Researcher: The target is a cupin domain-containing protein from the Terrabacteria group.

Target sequence: MKLFRFDQQVGRKIERFDSAHATISRIMQTPGPVHIGCIHLDASGVVGYHPAVVSQLFLVVSGEGWVRGEEEERIPIAAGQAAFWIAGEGHESGTEKGMVALVIEGEGLDPDSFMPLLQV

Starting minibinder: SEEERLERMLIKLAFRFGEMFYPRYRRKGLSPEEAARKFAEDFVEYAGFYSPLYGRIGRRVVERYPEELERHAEEVYRRLQQ

Predicted complex (target, then binder):
Amino acid sequence: MKLFRFDQQVGRKIERFDSAHATISRIMQTPGPVHIGCIHLDASGVVGYHPAVVSQLFLVVSGEGWVRGEEEERIPIAAGQAAFWIAGEGHESGTEKGMVALVIEGEGLDPDSFMPLLQV
Amino acid sequence: SEEERLERMLIKLAFRFGEMFYPRYRRKGLSPEEAARKFAEDFVEYAGFYSPLYGRIGRRVVERYPEELERHAEEVYRRLQQ
């Protein structure tokens, strides 16, 4: 499991086209097909431990919670942060108070190209 | 070919599914055969949720290796009980 950040502090100001007070944080680019979903975890919500069918990017857009990979240690995660699992990797996510995440699934995803690693 | 590569990957994933989910079904009282059918259908449904192609190849995998999948999952389950 790798953790990344895509919050405003790692972004770039949008200055072209008379833009103002706007920032973009690049997340990923891929030439291949992807499946994209949105997971809504209510209070005490868990997506139970299972292996990834392909590489998976879990982008927290609201709230906070935890993620884990093959190791049992639960790592805190919050809005503006992402978790990445490779194909076949066991993974789990959950929250106490609620969390919303966008999930991008695809073969050979490479988030390292755009997102800095989260220092844990 | 690309489909052959995908099939090899899905074989490994099917065995991984058995390792993770077969013990859960056995603890719930399912027989070895019932537990193996259950995790195989879970695998096919999960792969199919990602894409129809993955679901079709996943079904081919579980239909081709049913005894191997059950035997491996039971072996892992027995080690977990020791």

Modeller: All structures and binding effects discussed here are computed predictions, not measurements.

Researcher: The binder's M20, in helix 1, packs against target Y49, H50 and P51. Would M20L bind more weakly or more strongly?

Modeller: Probably neither; the predictions are roughly equal. Leucine keeps Y49 and P51, so the lost H50 contact seems dispensable. The starting design remains the parent, which only an improvement replaces.

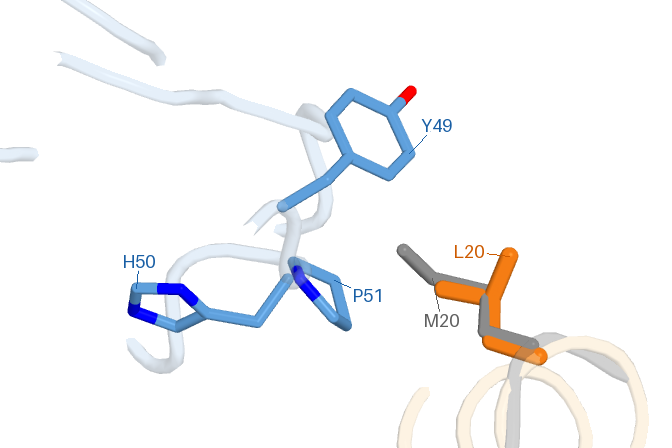
M20L beside target Y49, H50 and P51, with the old side chain gray, the new one orange and target residues blue. Only one of the repeated predictions is pictured each time, with dashes for its possible hydrogen bonds; some don't hold up in repeat predictions, and the text doesn't count them.

Researcher: Binder F17 in helix 1 touches target P51, and F49 in helix 2 touches target H35. Does F17Y with F49L retain, exceed or fall short of the parent's binding?

Modeller: It is predicted to retain it. Tyrosine still meets P51, while leucine has no stable contact, suggesting that this H35 packing is not essential.

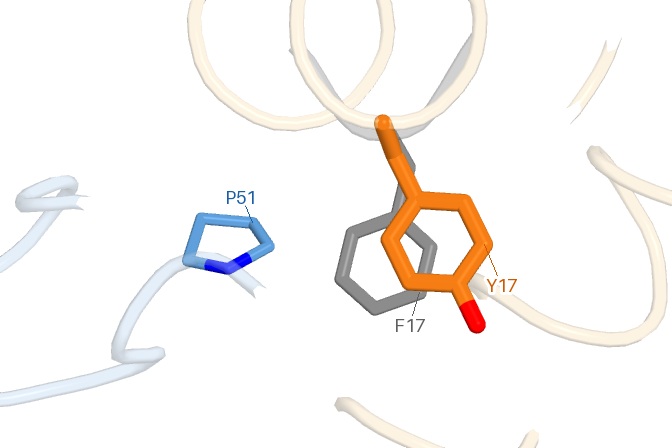
F17Y beside target P51.

Researcher: Binder Y46 in helix 2 packs against target H50 and V53, hydrogen-bonding to H50 and the P51 backbone. Binder Y54 in helix 3 touches target V53 and V54 and hydrogen-bonds to E107. Could Y46T with Y54I weaken the interaction?

Modeller: Yes, weakening is predicted, with no reliable placement of the binder. Losing both rings and their hydrogen bonds may be responsible, but this round cannot separate the mutations.

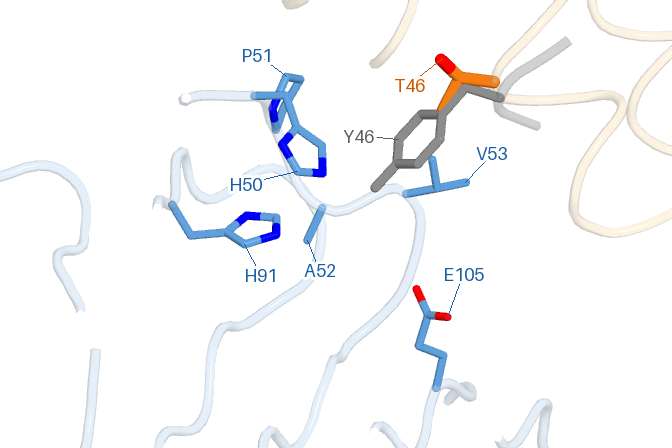
Y46T near target H50, P51 and V53.

Researcher: So if I introduce only Y46V, replacing that ring against target H50, P51 and V53, does binding go down?

Modeller: No, predicted binding holds steady. Valine keeps only V53, and binder L13 loses target P51. Y46's hydrogen bonds appear optional.

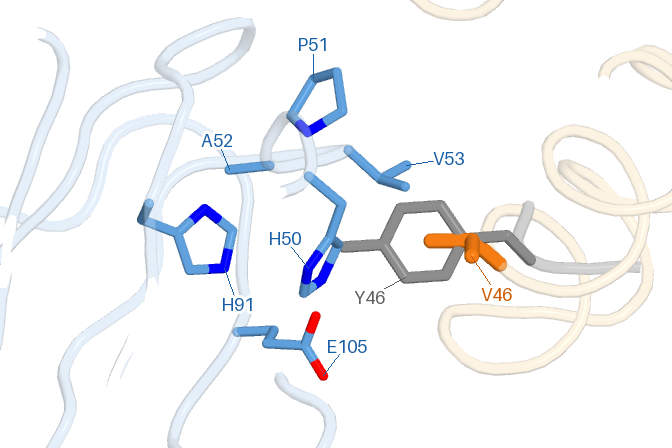
Y46V near target H50, P51 and V53.

Researcher: In helix 1, binder L13 touches target P51 and V53, and M20 touches target Y49, H50 and P51. Does L13I with M20L hurt binding?

Modeller: No, it is predicted to help, and the pair becomes the parent. I13 meets target V53 and G88, while L20 keeps Y49 and P51. Binder R16 gains a hydrogen bond to target Y49, though binder Y46 and Y50 lose their links to P51 and V53, respectively. Since M20L alone is neutral, the branched isoleucine's fit plausibly supplies the gain, alone or together with L20.

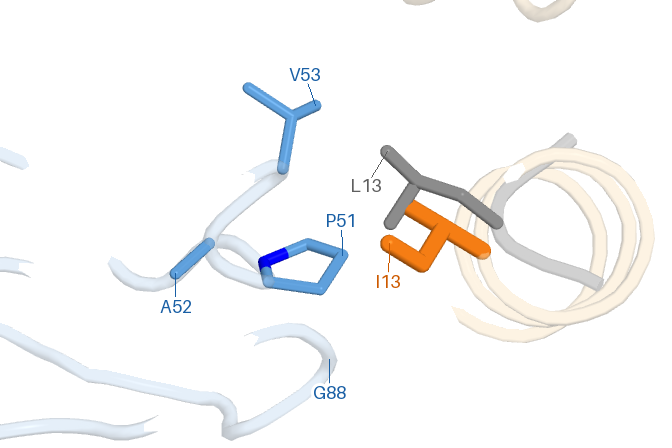
L13I among target P51, V53 and G88.

Researcher: Binder Y46 now touches target H50, A52 and V53, still hydrogen-bonding to H50. Would Y46N bind more weakly or more strongly?

Modeller: About equally, by prediction. Asparagine and binder A47 both touch V53, while R16 loses its bond to target Y49. Again, the ring seems unnecessary.

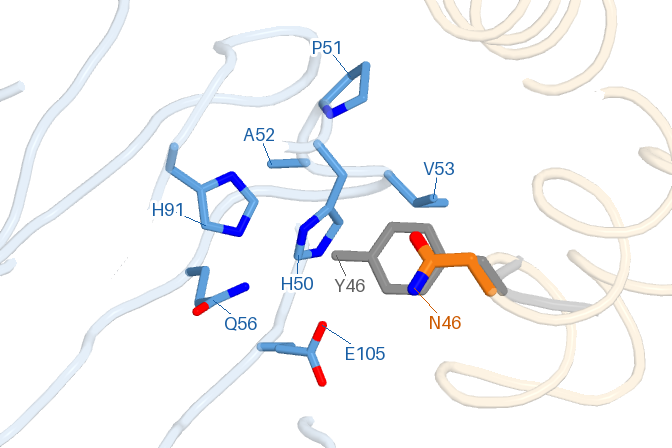
Y46N near target H50, A52 and V53.

Researcher: Binder A47 in helix 2 only grazes target V53. Does A47E retain, exceed or fall short of the parent's binding?

Modeller: It is predicted to fall short, and its bound position is uncertain. A larger, charged side chain probably fits poorly beside the nonpolar valine.

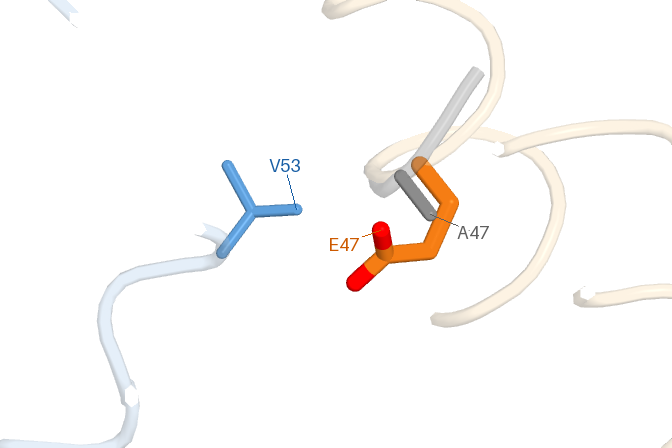
A47E beside target V53.

Researcher: Binder P23 in helix 1 makes no lasting target contact. Could P23R weaken the interaction?

Modeller: Unlikely; it is expected to stay similar. Arginine finds no consistent partner either, which may explain why.

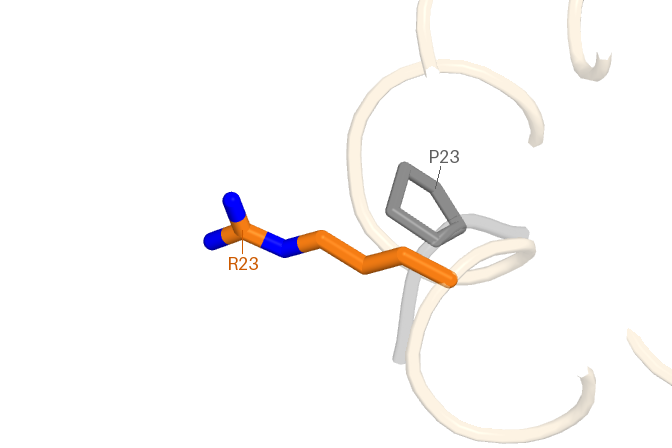
P23R, with no target residue close enough to draw.

Researcher: Binder I13 touches target V53 and G88, while Y54 rests against target V53, V54 and E107, hydrogen-bonding to the last. If I introduce I13M with Y54R, does binding go down?

Modeller: Yes, computed binding drops. Either mutation could disturb the packing around V53, but there is no dependable structure to show it.

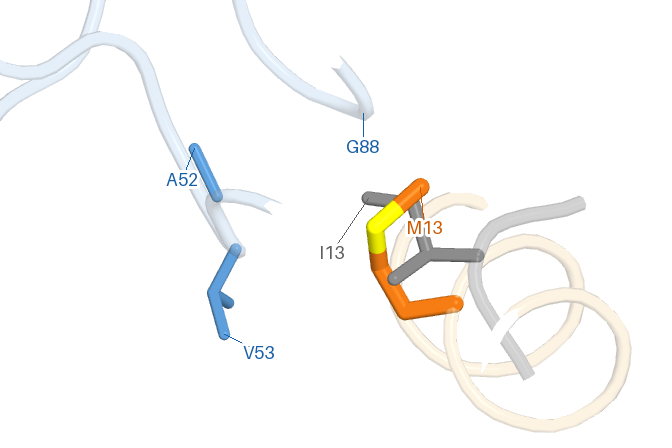
I13M near target A52, V53 and G88.

Researcher: Does Y54R alone, replacing that tyrosine against target V53, V54 and E107, hurt binding?

Modeller: Yes, it hurts predicted binding even without I13M, and the placement stays unresolved. Arginine could in principle pair with E107, but probably cannot replace a flat ring against the valines.

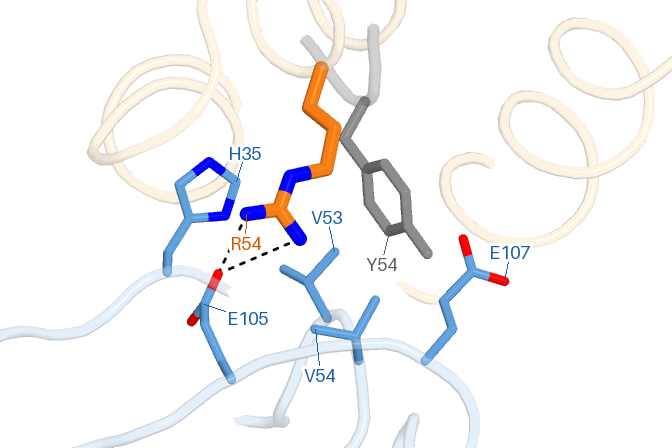
Y54R near target V53, V54 and E107.

Researcher: Binder L10 in helix 1 brushes target V53, and binder F49 packs against target H35. Would L10M with F49Y bind more weakly or more strongly?

Modeller: More weakly, the prediction says. M10 settles against V53 and binder L20 gains target H50, but the new tyrosine hardly reaches H35. That packing is also lost harmlessly in the F49L variant, so the contacts do not explain the drop.

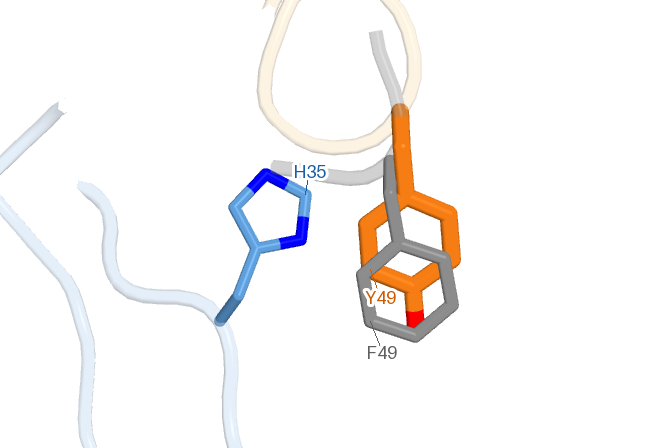
F49Y beside target H35.

Researcher: Binder Y50 in helix 2 lies against target H35, V54, E105 and G106. Does Y50Q retain, exceed or fall short of the parent's binding?

Modeller: It falls short in the prediction, with no trustworthy bound arrangement. Polar glutamine probably offers too little nonpolar surface for this patch.

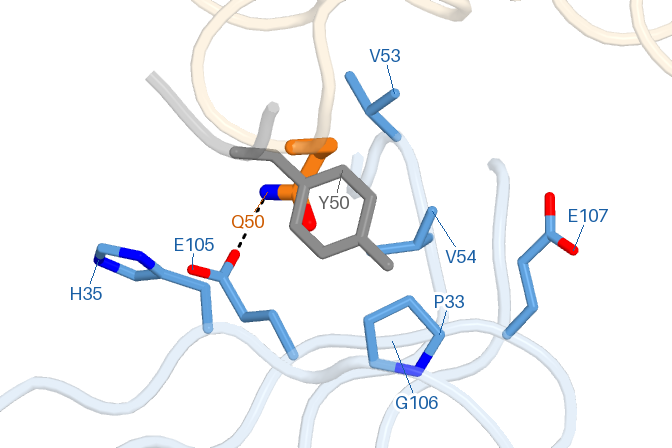
Y50Q among target H35, V54, E105 and G106.

Researcher: Could I13K, replacing the binder's isoleucine against target V53 and G88, weaken the interaction?

Modeller: Yes, a large loss is predicted. The new contacts are uncertain, but burying a charge beside V53 would likely be costly.

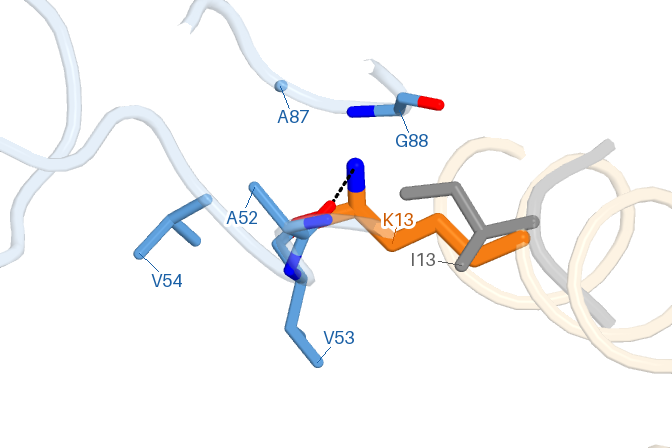
I13K near target V53, A87 and G88.

Researcher: So if I introduce Y54K, where the binder's tyrosine meets target V53, V54 and E107, does binding go down?

Modeller: Yes, it is expected to drop, again without a clear placement. As with arginine, positive charge seems a poor substitute for the ring and its hydroxyl.

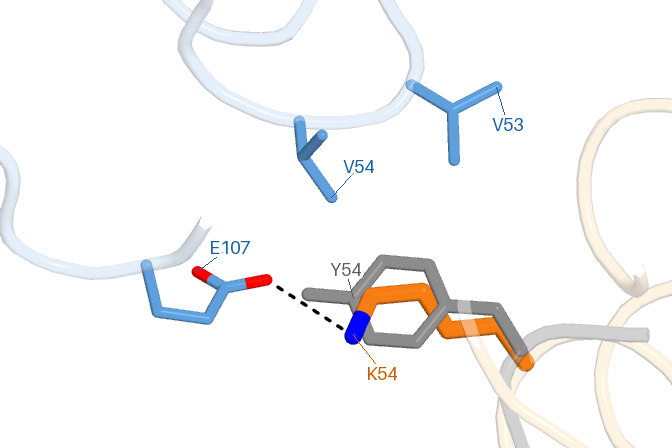
Y54K beside target V53, V54 and E107.

Researcher: Binder F21 in helix 1 packs against target H50. Does F21L hurt binding?

Modeller: No, it is predicted to help greatly, and it joins the parent. Leucine keeps H50. Binder I13 shifts from target G88 to A87, F17 gains target V53, and Y46 moves its hydrogen bond from target H50 to Q56, while R16 loses its bond to target Y49. The smaller side chain may let the helices seat better.

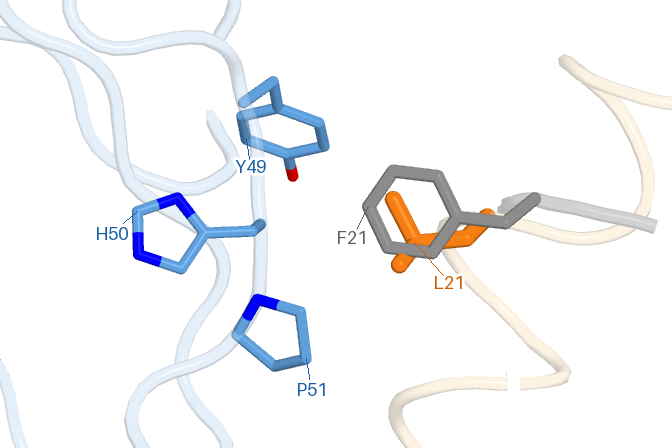
F21L near target Y49, H50 and P51.

Researcher: Binder L20 touches target Y49 and P51, and Y50 still covers target H35, V54, E105 and G106. Would L20F with Y50T bind more weakly or more strongly?

Modeller: Far more weakly, by prediction. F20 adds target H50 and G90, but T50 keeps only E105. Despite some gains elsewhere, binder L21 loses H50 and Y54 loses its hydrogen bond to target E107. Threonine may be too small, or phenylalanine may crowd its neighbours; neither is tested alone.

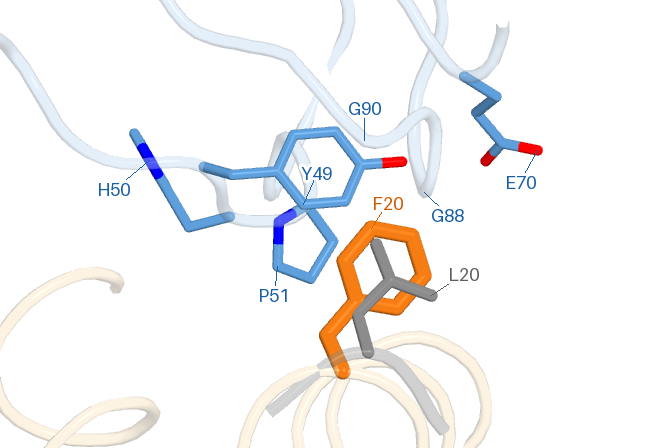
L20F among target Y49, H50, P51 and G90.

Researcher: With the binder's Y50 on that same H35, V54, E105 and G106 patch, does Y50L retain, exceed or fall short of the parent's binding?

Modeller: It is predicted to exceed it, and becomes the parent. Leucine packs against target H35, V53 and E105. Binder M9 gains target V54, and Y46 loses its bond to Q56. Given the glutamine and threonine variants, this site seems to want nonpolar bulk, though not necessarily a ring.

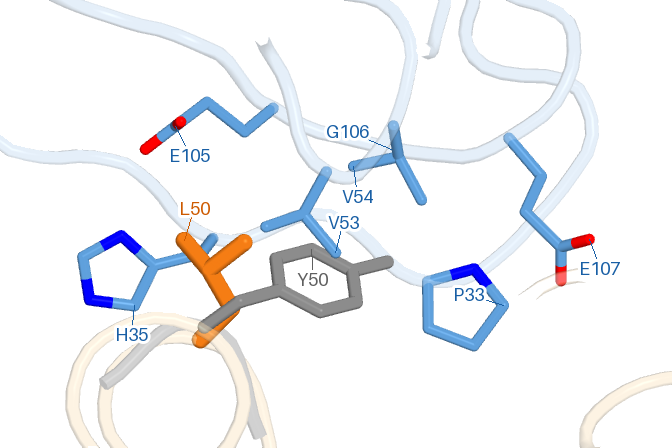
Y50L among target H35, V53, V54 and E105.

Researcher: Which design ranks best overall?

Modeller: The one carrying L13I, M20L, F21L and Y50L. It is predicted to bind far better than the start, with a confidently modelled interface.

Its sequence: SEEERLERMLIKIAFRFGELLYPRYRRKGLSPEEAARKFAEDFVEYAGFLSPLYGRIGRRVVERYPEELERHAEEVYRRLQQ

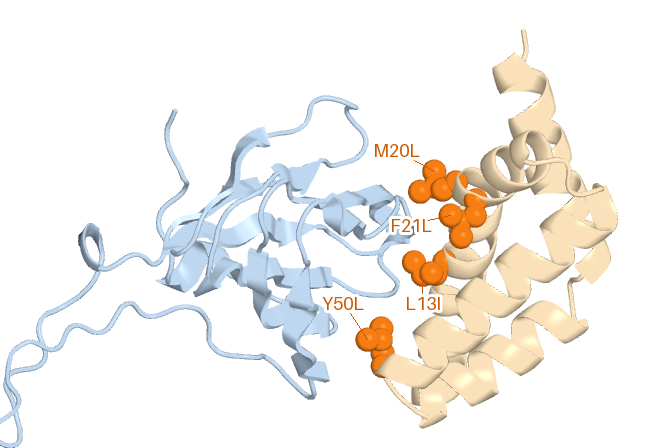
The final complex, with the target pale blue, the binder pale orange and side chains that differ from the start as orange spheres.

Researcher: What does this target want from a binder?

Modeller: The predictions favor nonpolar packing along target Y49 to V54 and against H35. Medium-sized aliphatic side chains suit the binder: isoleucine at 13, leucine at 21 and 50, and leucine or possibly methionine at 20. Tyrosine is favored at 54, where it touches target V54 and hydrogen-bonds to E107. Binder F17 covers target P51 and V53, while R5 and R16 form salt bridges to target E107 and E70, although no round tests those bridges. Binder positions 23 and 46 tolerate the single mutations tried.

The predictions argue against lysine at 13, glutamate at 47, smaller polar residues at 50, and trading the tyrosine at 54 for a positive charge, even with a target glutamate beside it.